User: The target is a type II toxin-antitoxin system VapC family toxin from Tetrasphaera.

Target sequence: MIIETSALVSILLDEPESVRLTRAVSTANRRWLSVANYVEASVVLQRRFGTARLADVDRLCTALQISIRSVTPRMGDLAVQAHVRYGQGSGHPAGLNFGDCFAYALAMDSGQPLLFVGRDFARTDVPAAAW

Starting nanobody, numbered sequentially along the chain: QVQLQESGGGLVQAGGSLRLSCTTSGLTTSNVVISWFRQAPGEEREFVGAIKAATGRTDYADSVKGRFTISRDNAKNTFYLQMNSLKTEDTAVYYCAALSLSLAPPSGKPYYWGQGTQVTVSS

Computed backbone of the complex, before any changes:
């Protein structure tokens, strides 16, 4: 299972879906997060709370046994292609942002389903994790 | 050390009610999710429902919605599964499981598990 920024932030901020998302993550066989999305989630917390909650990202990854994965040049190529097909400004209704493309790339490279909140990824060919 | 103990299992007639308890120790944070799972013989473990200790926010499996209710008593570190309108298919071993979102998990899996309590629903 690939966890991306929307899912991770929903758990960190205790959004209404947080209990369901936490269950999906904790019962998965593998739990991977792109380092790009780790940075993105950390920036979301920093913008809202300053430095006070930055440690929460690391604590959550440790608690849920989420492995932070490097971005390889191959994943960089996949992320570029994801932006060409589904990115903001491509004309495609998915409208993936910069961070979304790395989550897409990790999911496609690993063959694992993506856990996300919202509709953007649902409009792509990425396999969706049930939650 | 985190420990969970289930209680309240037993034999009940179909249509009846039963309340399970899960008492926790070693969980000192408010950032905990308590879950109930069940397992019938020869079947995979099935999610029943969960509660976030700090907020009381809940989630339920579709098979138990409207019949089962999870509640908490944070002062006693105890969580309850109220089971109403019981059916013979609810017969299983019921497990309490804890997920801390801020403590290091045990080796292997992120959940801490109780020992389970048997619930038997007779017709």
């Amino acid at each position: 299972m690939i966890i991306e920024t929307s899912a991770l932030v929903s758990i960190l901020l205790d959004e209404p879906e947080s209990v369901r998302l936490t269950r999906a993550v904790s019962t998965a066989n593998r739990r991977w997060l792109s380092v790009a999305n780790y940075v993105e989630a950390s920036v979301v917390l920093q913008r809202r709370f300053g430095t006070a909650r930055l440690a929460d990202v690391d604590r959550l990854c440790t608690a849920l046994q989420i492995s932070i994965r490097s971005v390889t040049p191959r994943m960089g190529d996949l992320a570029v292609q994801a932006h060409v097909r589904y990115g903001q400004g491509s004309g495609h209704p998915a409208g993936l942002n910069f961070g979304d493309c790395f989550a897409y790339a990790l999911a496609m490279d690993s063959g694992q389903p993506l856990l996300f909140v919202g509709r953007d990824f649902a409009r792509t060919d990425v396999p969706a994790a049930a939650w | 050390q985190v420990q969970l103990q289930e209680s309240g299992g037993g034999l009940v007639q179909a249509g009846g009610s039963l309340r399970l308890s899960c008492t926790t120790s070693g969980l000192t944070t408010s950032n905990v999710v308590i879950s109930w799972f069940r397992q019938a013989p020869g079947e995979e473990r099935e999610f029943v429902g969960a509660i976030k200790a700090a907020t009381g926010r809940t989630d339920y499996a579709d098979s138990v919605k409207g019949r089962f209710t999870i509640s908490r008593d944070n002062a006693k570190n105890t969580f309850y599964l109220q089971m109403n309108s019981l059916k013979t298919e609810d017969t299983a071993v019921y497990y309490c499981a804890a997920l801390s979102l801020s403590l290091a998990p045990p080796s292997g899996k992120p959940y801490y598990w109780g020992q389970g309590t048997q619930v038997t629903v007779s017709s």

Reply: All structures and outcomes here are computed predictions, not measurements.

User: What does mutating the nanobody's proline 110 to leucine do?

Reply: Predicted binding is much stronger, and this mutant becomes the reference. In CDR3, Pro110 lies against the target's Ser26, Arg31 and Leu64. Leucine keeps Ser26 and Leu64 and trades Arg31 for Gln65. Its longer nonpolar side chain may fit this patch better, although the binder's Leu99 loses some packing.

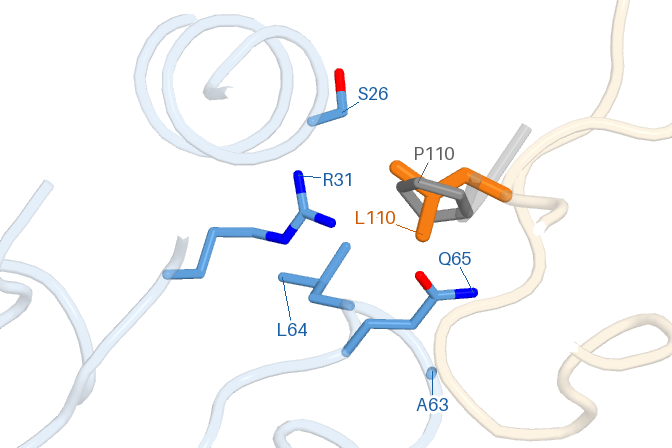
Proline 110 to leucine near the target's Ser26, Leu64 and Gln65, with the old side chain gray, the new one orange and target residues blue. Only one of the repeated predictions is pictured each time, with dashes for its possible hydrogen bonds; only those that persist from model to model count as bonds in the text.

User: What about valine 32 to isoleucine, arginine 57 to tyrosine and leucine 99 to valine together?

Reply: The calculation strongly disfavors them and yields no reliable complex. In the reference, Val32 in CDR1 has no consistent contact, Arg57 in CDR2 lies along the target's Asp14 to Pro16 loop, and Leu99 in CDR3 touches the target's Leu64. No single mutation can be blamed.

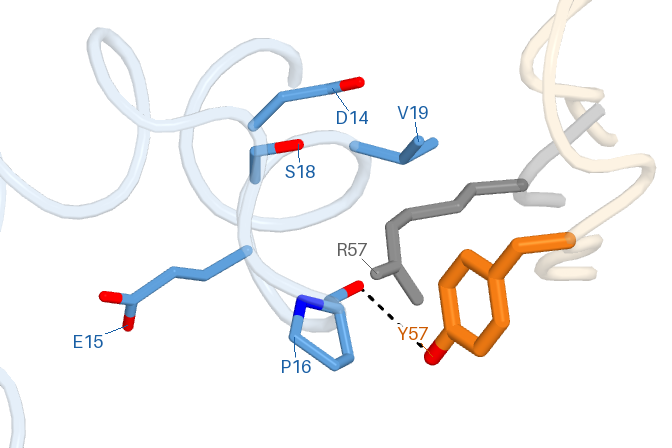
Arginine 57 to tyrosine beside the target's Asp14, Glu15 and Pro16.

User: And leucine 101 to valine?

Reply: Predicted binding is far weaker, with no dependable pose. Leu101 in CDR3 nestles against Leu60 and Leu64 on a target helix. Valine is also hydrophobic, but probably too short to reach them.

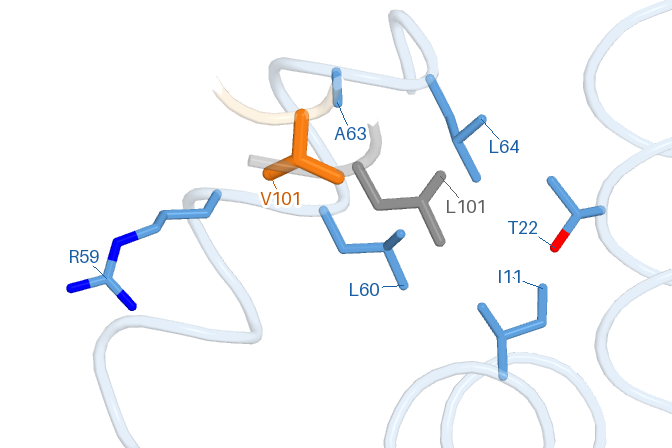
Leucine 101 to valine near the target's Leu60 and Leu64.

User: How does lysine 52 to arginine fare?

Reply: It is favored by the calculation and joins the reference. Lys52 in CDR2 forms a salt bridge with the target's Asp14. Arginine keeps it, packs against that residue and adds a hydrogen bond to the target's Ile11 backbone. Its broad guanidinium group can serve both partners, which may outweigh a lost salt bridge between the binder's Asp59 and the target's Arg23.

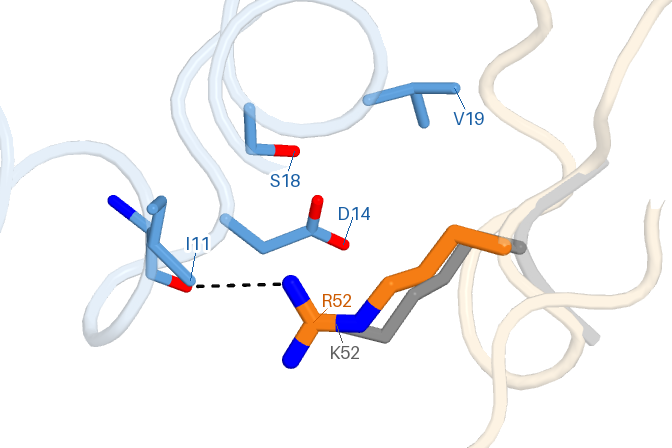
Lysine 52 to arginine beside the target's Ile11 and Asp14.

User: Suppose we combine arginine 57 to glycine, lysine 109 to proline and leucine 110 to phenylalanine?

Reply: Predicted binding is much weaker. Gly57 only grazes the target's Val19, giving up arginine's hydrogen bond and salt bridge to Asp14. Pro109, which has no amide hydrogen, loses lysine's backbone hydrogen bond to the target's Gln65. Phe110 keeps leucine's partners and adds Arg31, while the binder's Tyr111 stops packing against the target's Ser26. These effects cannot be separated.

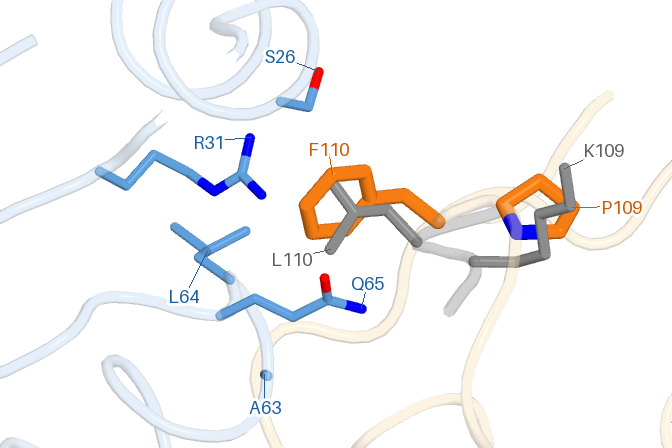
Leucine 110 to phenylalanine and lysine 109 to proline near the target's Ser26, Arg31 and Gln65.

User: What happens with leucine 110 to glycine?

Reply: The calculation disfavors it. Leucine covers the target's Ser26, Leu64 and Gln65, whereas glycine merely brushes Gln65. The neighboring Lys109 loses its hydrogen bond and Tyr111 its packing, so despite new contacts elsewhere in CDR3, a side chain here seems to steady the loop.

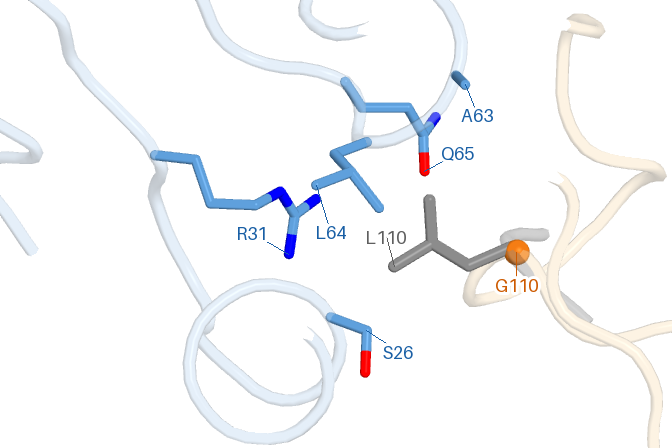
Leucine 110 to glycine near the target's Ser26, Leu64 and Gln65.

User: And tyrosine 111 to threonine?

Reply: Predicted binding becomes far weaker. Tyr111 in CDR3 both rests on and hydrogen-bonds to the target's Ser26. Threonine also has a hydroxyl but makes no lasting contact, presumably for lack of reach. The backbone bond from the binder's Lys109 to the target's Gln65 disappears too.

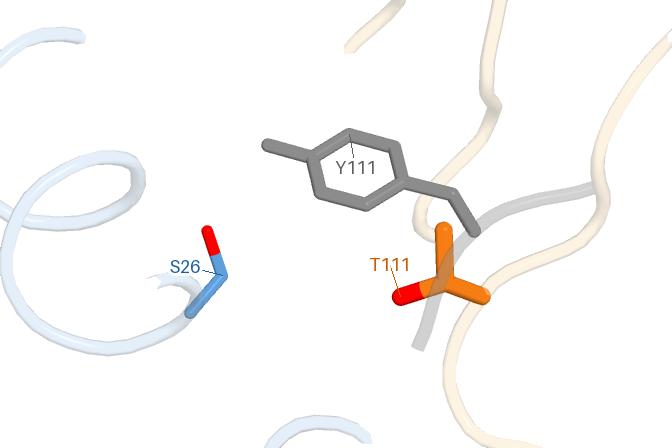
Tyrosine 111 to threonine beside the target's Ser26.

User: What does arginine 52 to isoleucine do?

Reply: It is heavily disfavored, and the calculation finds no convincing pose. Isoleucine can supply neither the salt bridge to the target's Asp14 nor the hydrogen bond to its Ile11 backbone, which likely explains the result.

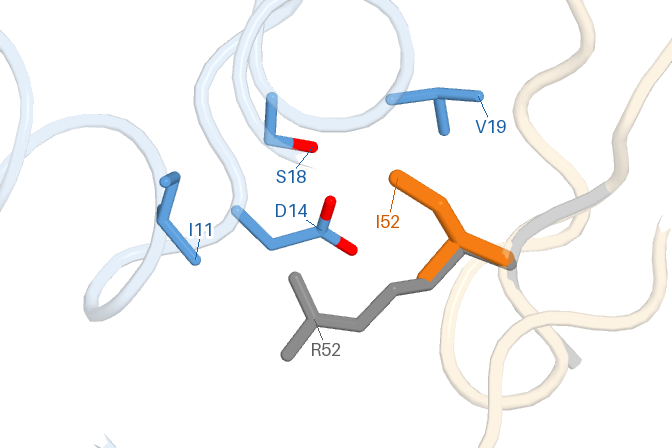
Arginine 52 to isoleucine, laid onto the earlier pose near the target's Ile11 and Asp14.

User: How about leucine 99 to isoleucine?

Reply: Predicted binding is about the same, so the reference keeps leucine. The side chain exchanges contact with the target's Leu64 for Thr22, apparently an even trade between similarly sized nonpolar residues.

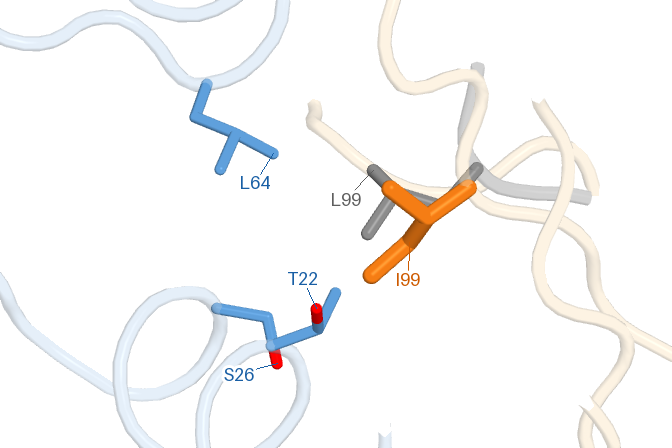
Leucine 99 to isoleucine near the target's Thr22 and Leu64.

User: And threonine 55 to serine?

Reply: This mutant is favored by the calculation and becomes the reference. Thr55 in CDR2 hydrogen-bonds to and packs against the target's Asp14, and serine retains only the hydrogen bond. The contacts do not explain the gain.

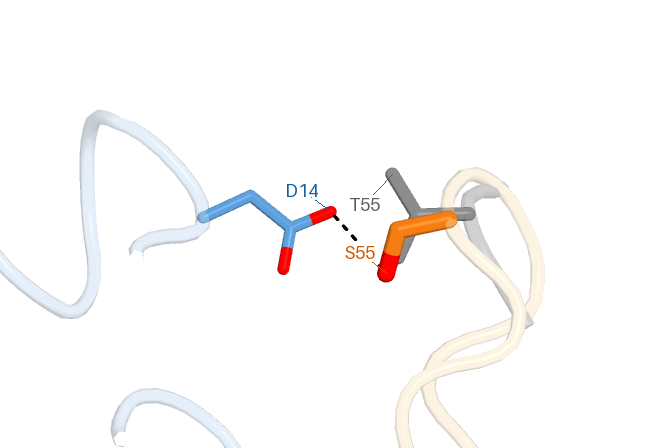
Threonine 55 to serine beside the target's Asp14.

User: What about arginine 57 to tyrosine, leucine 99 to isoleucine and lysine 109 to aspartate together?

Reply: Predicted binding is stronger, and all three enter the reference. Tyr57 gives up arginine's salt bridge and hydrogen bonds but still lies against the target's Glu15 and Pro16, and aromatic rings often pack well on proline. Ile99 again shifts to the target's Thr22, and Asp109 loses the bond to its Gln65. Elsewhere, the binder's Arg52 gains a hydrogen bond to the target's Ser18, and Ser55 gains a second to Asp14. Ile99 alone was neutral, but credit cannot be assigned within this combination.

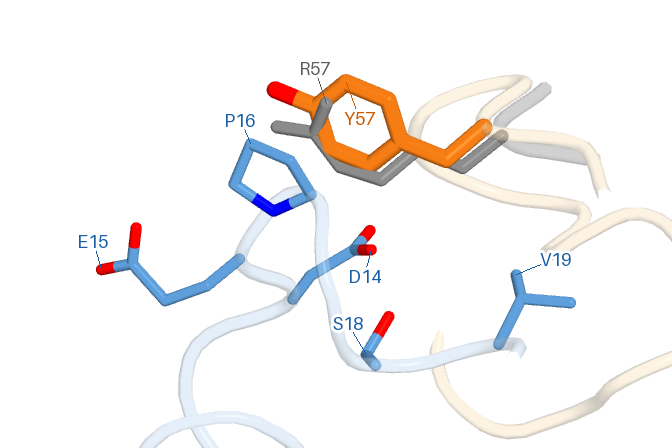
Arginine 57 to tyrosine beside the target's Glu15 and Pro16.

User: What does valine 33 to isoleucine change?

Reply: The calculation is essentially indifferent, and valine stays. Val33 in CDR1 touches the target's Thr22. The larger isoleucine also reaches Val19, with no evident benefit.

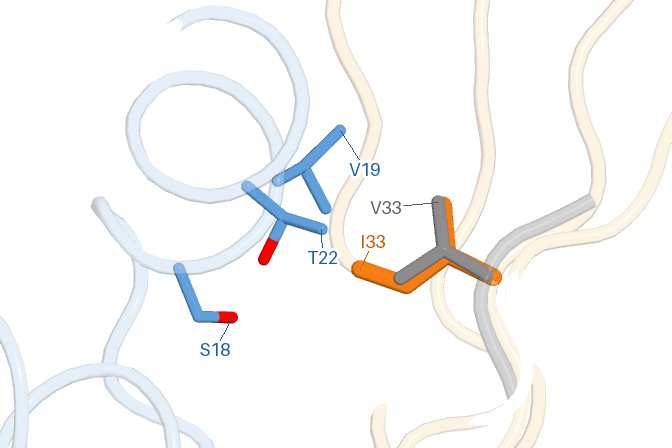
Valine 33 to isoleucine near the target's Val19 and Thr22.

User: And serine 55 to aspartate?

Reply: Predicted binding is far weaker, and no trustworthy complex emerges. Ser55 hydrogen-bonds to the target's Asp14 through both side chain and backbone. Aspartate would set one negative charge beside another, and repulsion is the likely cause.

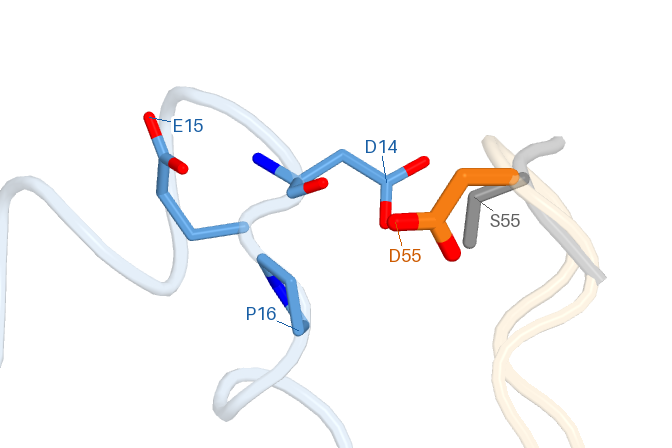
Serine 55 to aspartate, laid onto the earlier pose beside the target's Asp14.

User: How do aspartate 59 to serine, isoleucine 99 to serine and serine 102 to arginine fare together?

Reply: They are strongly disfavored by the calculation, leaving the pose uncertain. The serines shorten side chains that rest on the target's Arg20 and Thr22, respectively, while Arg102 would bring a positive charge near the target's Arg59. Any of these could contribute.

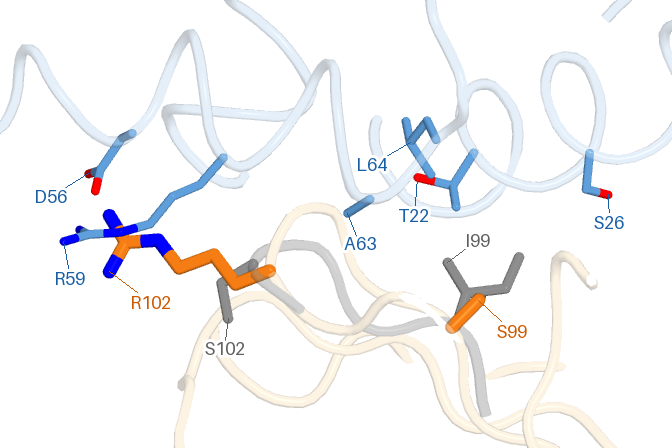
Isoleucine 99 to serine and serine 102 to arginine, laid onto the earlier pose near the target's Thr22 and Arg59.

User: What about serine 55 to arginine?

Reply: Predicted binding is essentially unchanged, so serine stays. Arginine still hydrogen-bonds to the target's Asp14 and adds packing and a salt bridge. That residue already pairs with the binder's Arg52, so a second positive charge may add little.

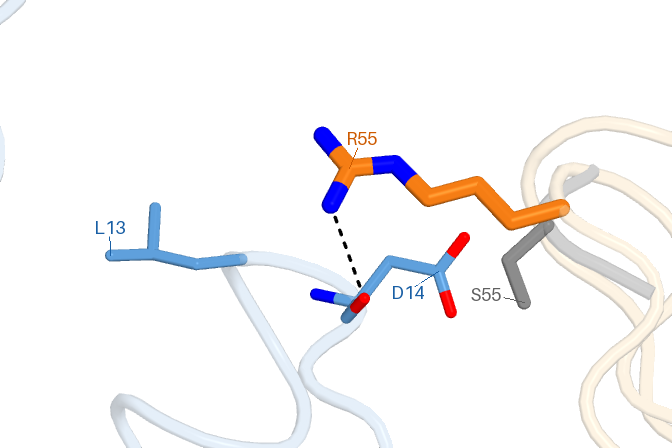
Serine 55 to arginine beside the target's Asp14.

User: Which design ranks best overall, and what does this target want?

Reply: The best carries Arg52, Ser55, Tyr57, Ile99, Asp109 and Leu110, and its predicted binding is much stronger than the starting nanobody's.

Final sequence: QVQLQESGGGLVQAGGSLRLSCTTSGLTTSNVVISWFRQAPGEEREFVGAIRAASGYTDYADSVKGRFTISRDNAKNTFYLQMNSLKTEDTAVYYCAAISLSLAPPSGDLYYWGQGTQVTVSS

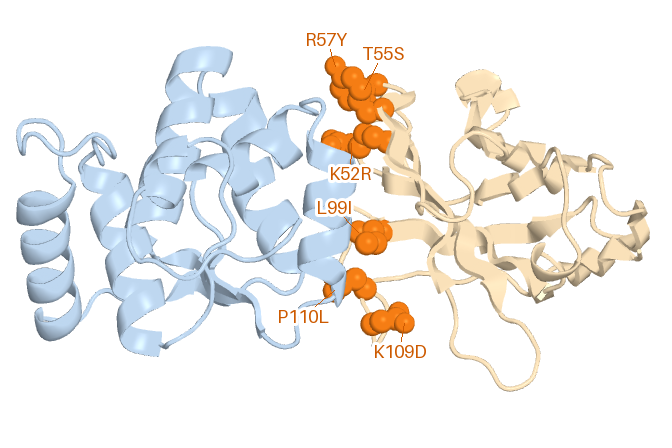
The final complex, with the target pale blue, the binder pale orange and side chains that differ from the start as orange spheres.

The predictions favor a polar grip from CDR2 on the target's Asp14, with arginine at binder position 52 and serine or arginine at 55. Tyr57 suits the adjoining Glu15 and Pro16, though it is only assessed in combination.

In CDR3, they favor leucine at 101 against the target's Leu60 and Leu64, leucine at 110 across Ser26, Leu64 and Gln65, and tyrosine at 111 on Ser26. Position 99 accepts leucine or isoleucine. They argue against a nonpolar residue at 52, a negative charge at 55, and shrinking the side chains at 101, 110 or 111.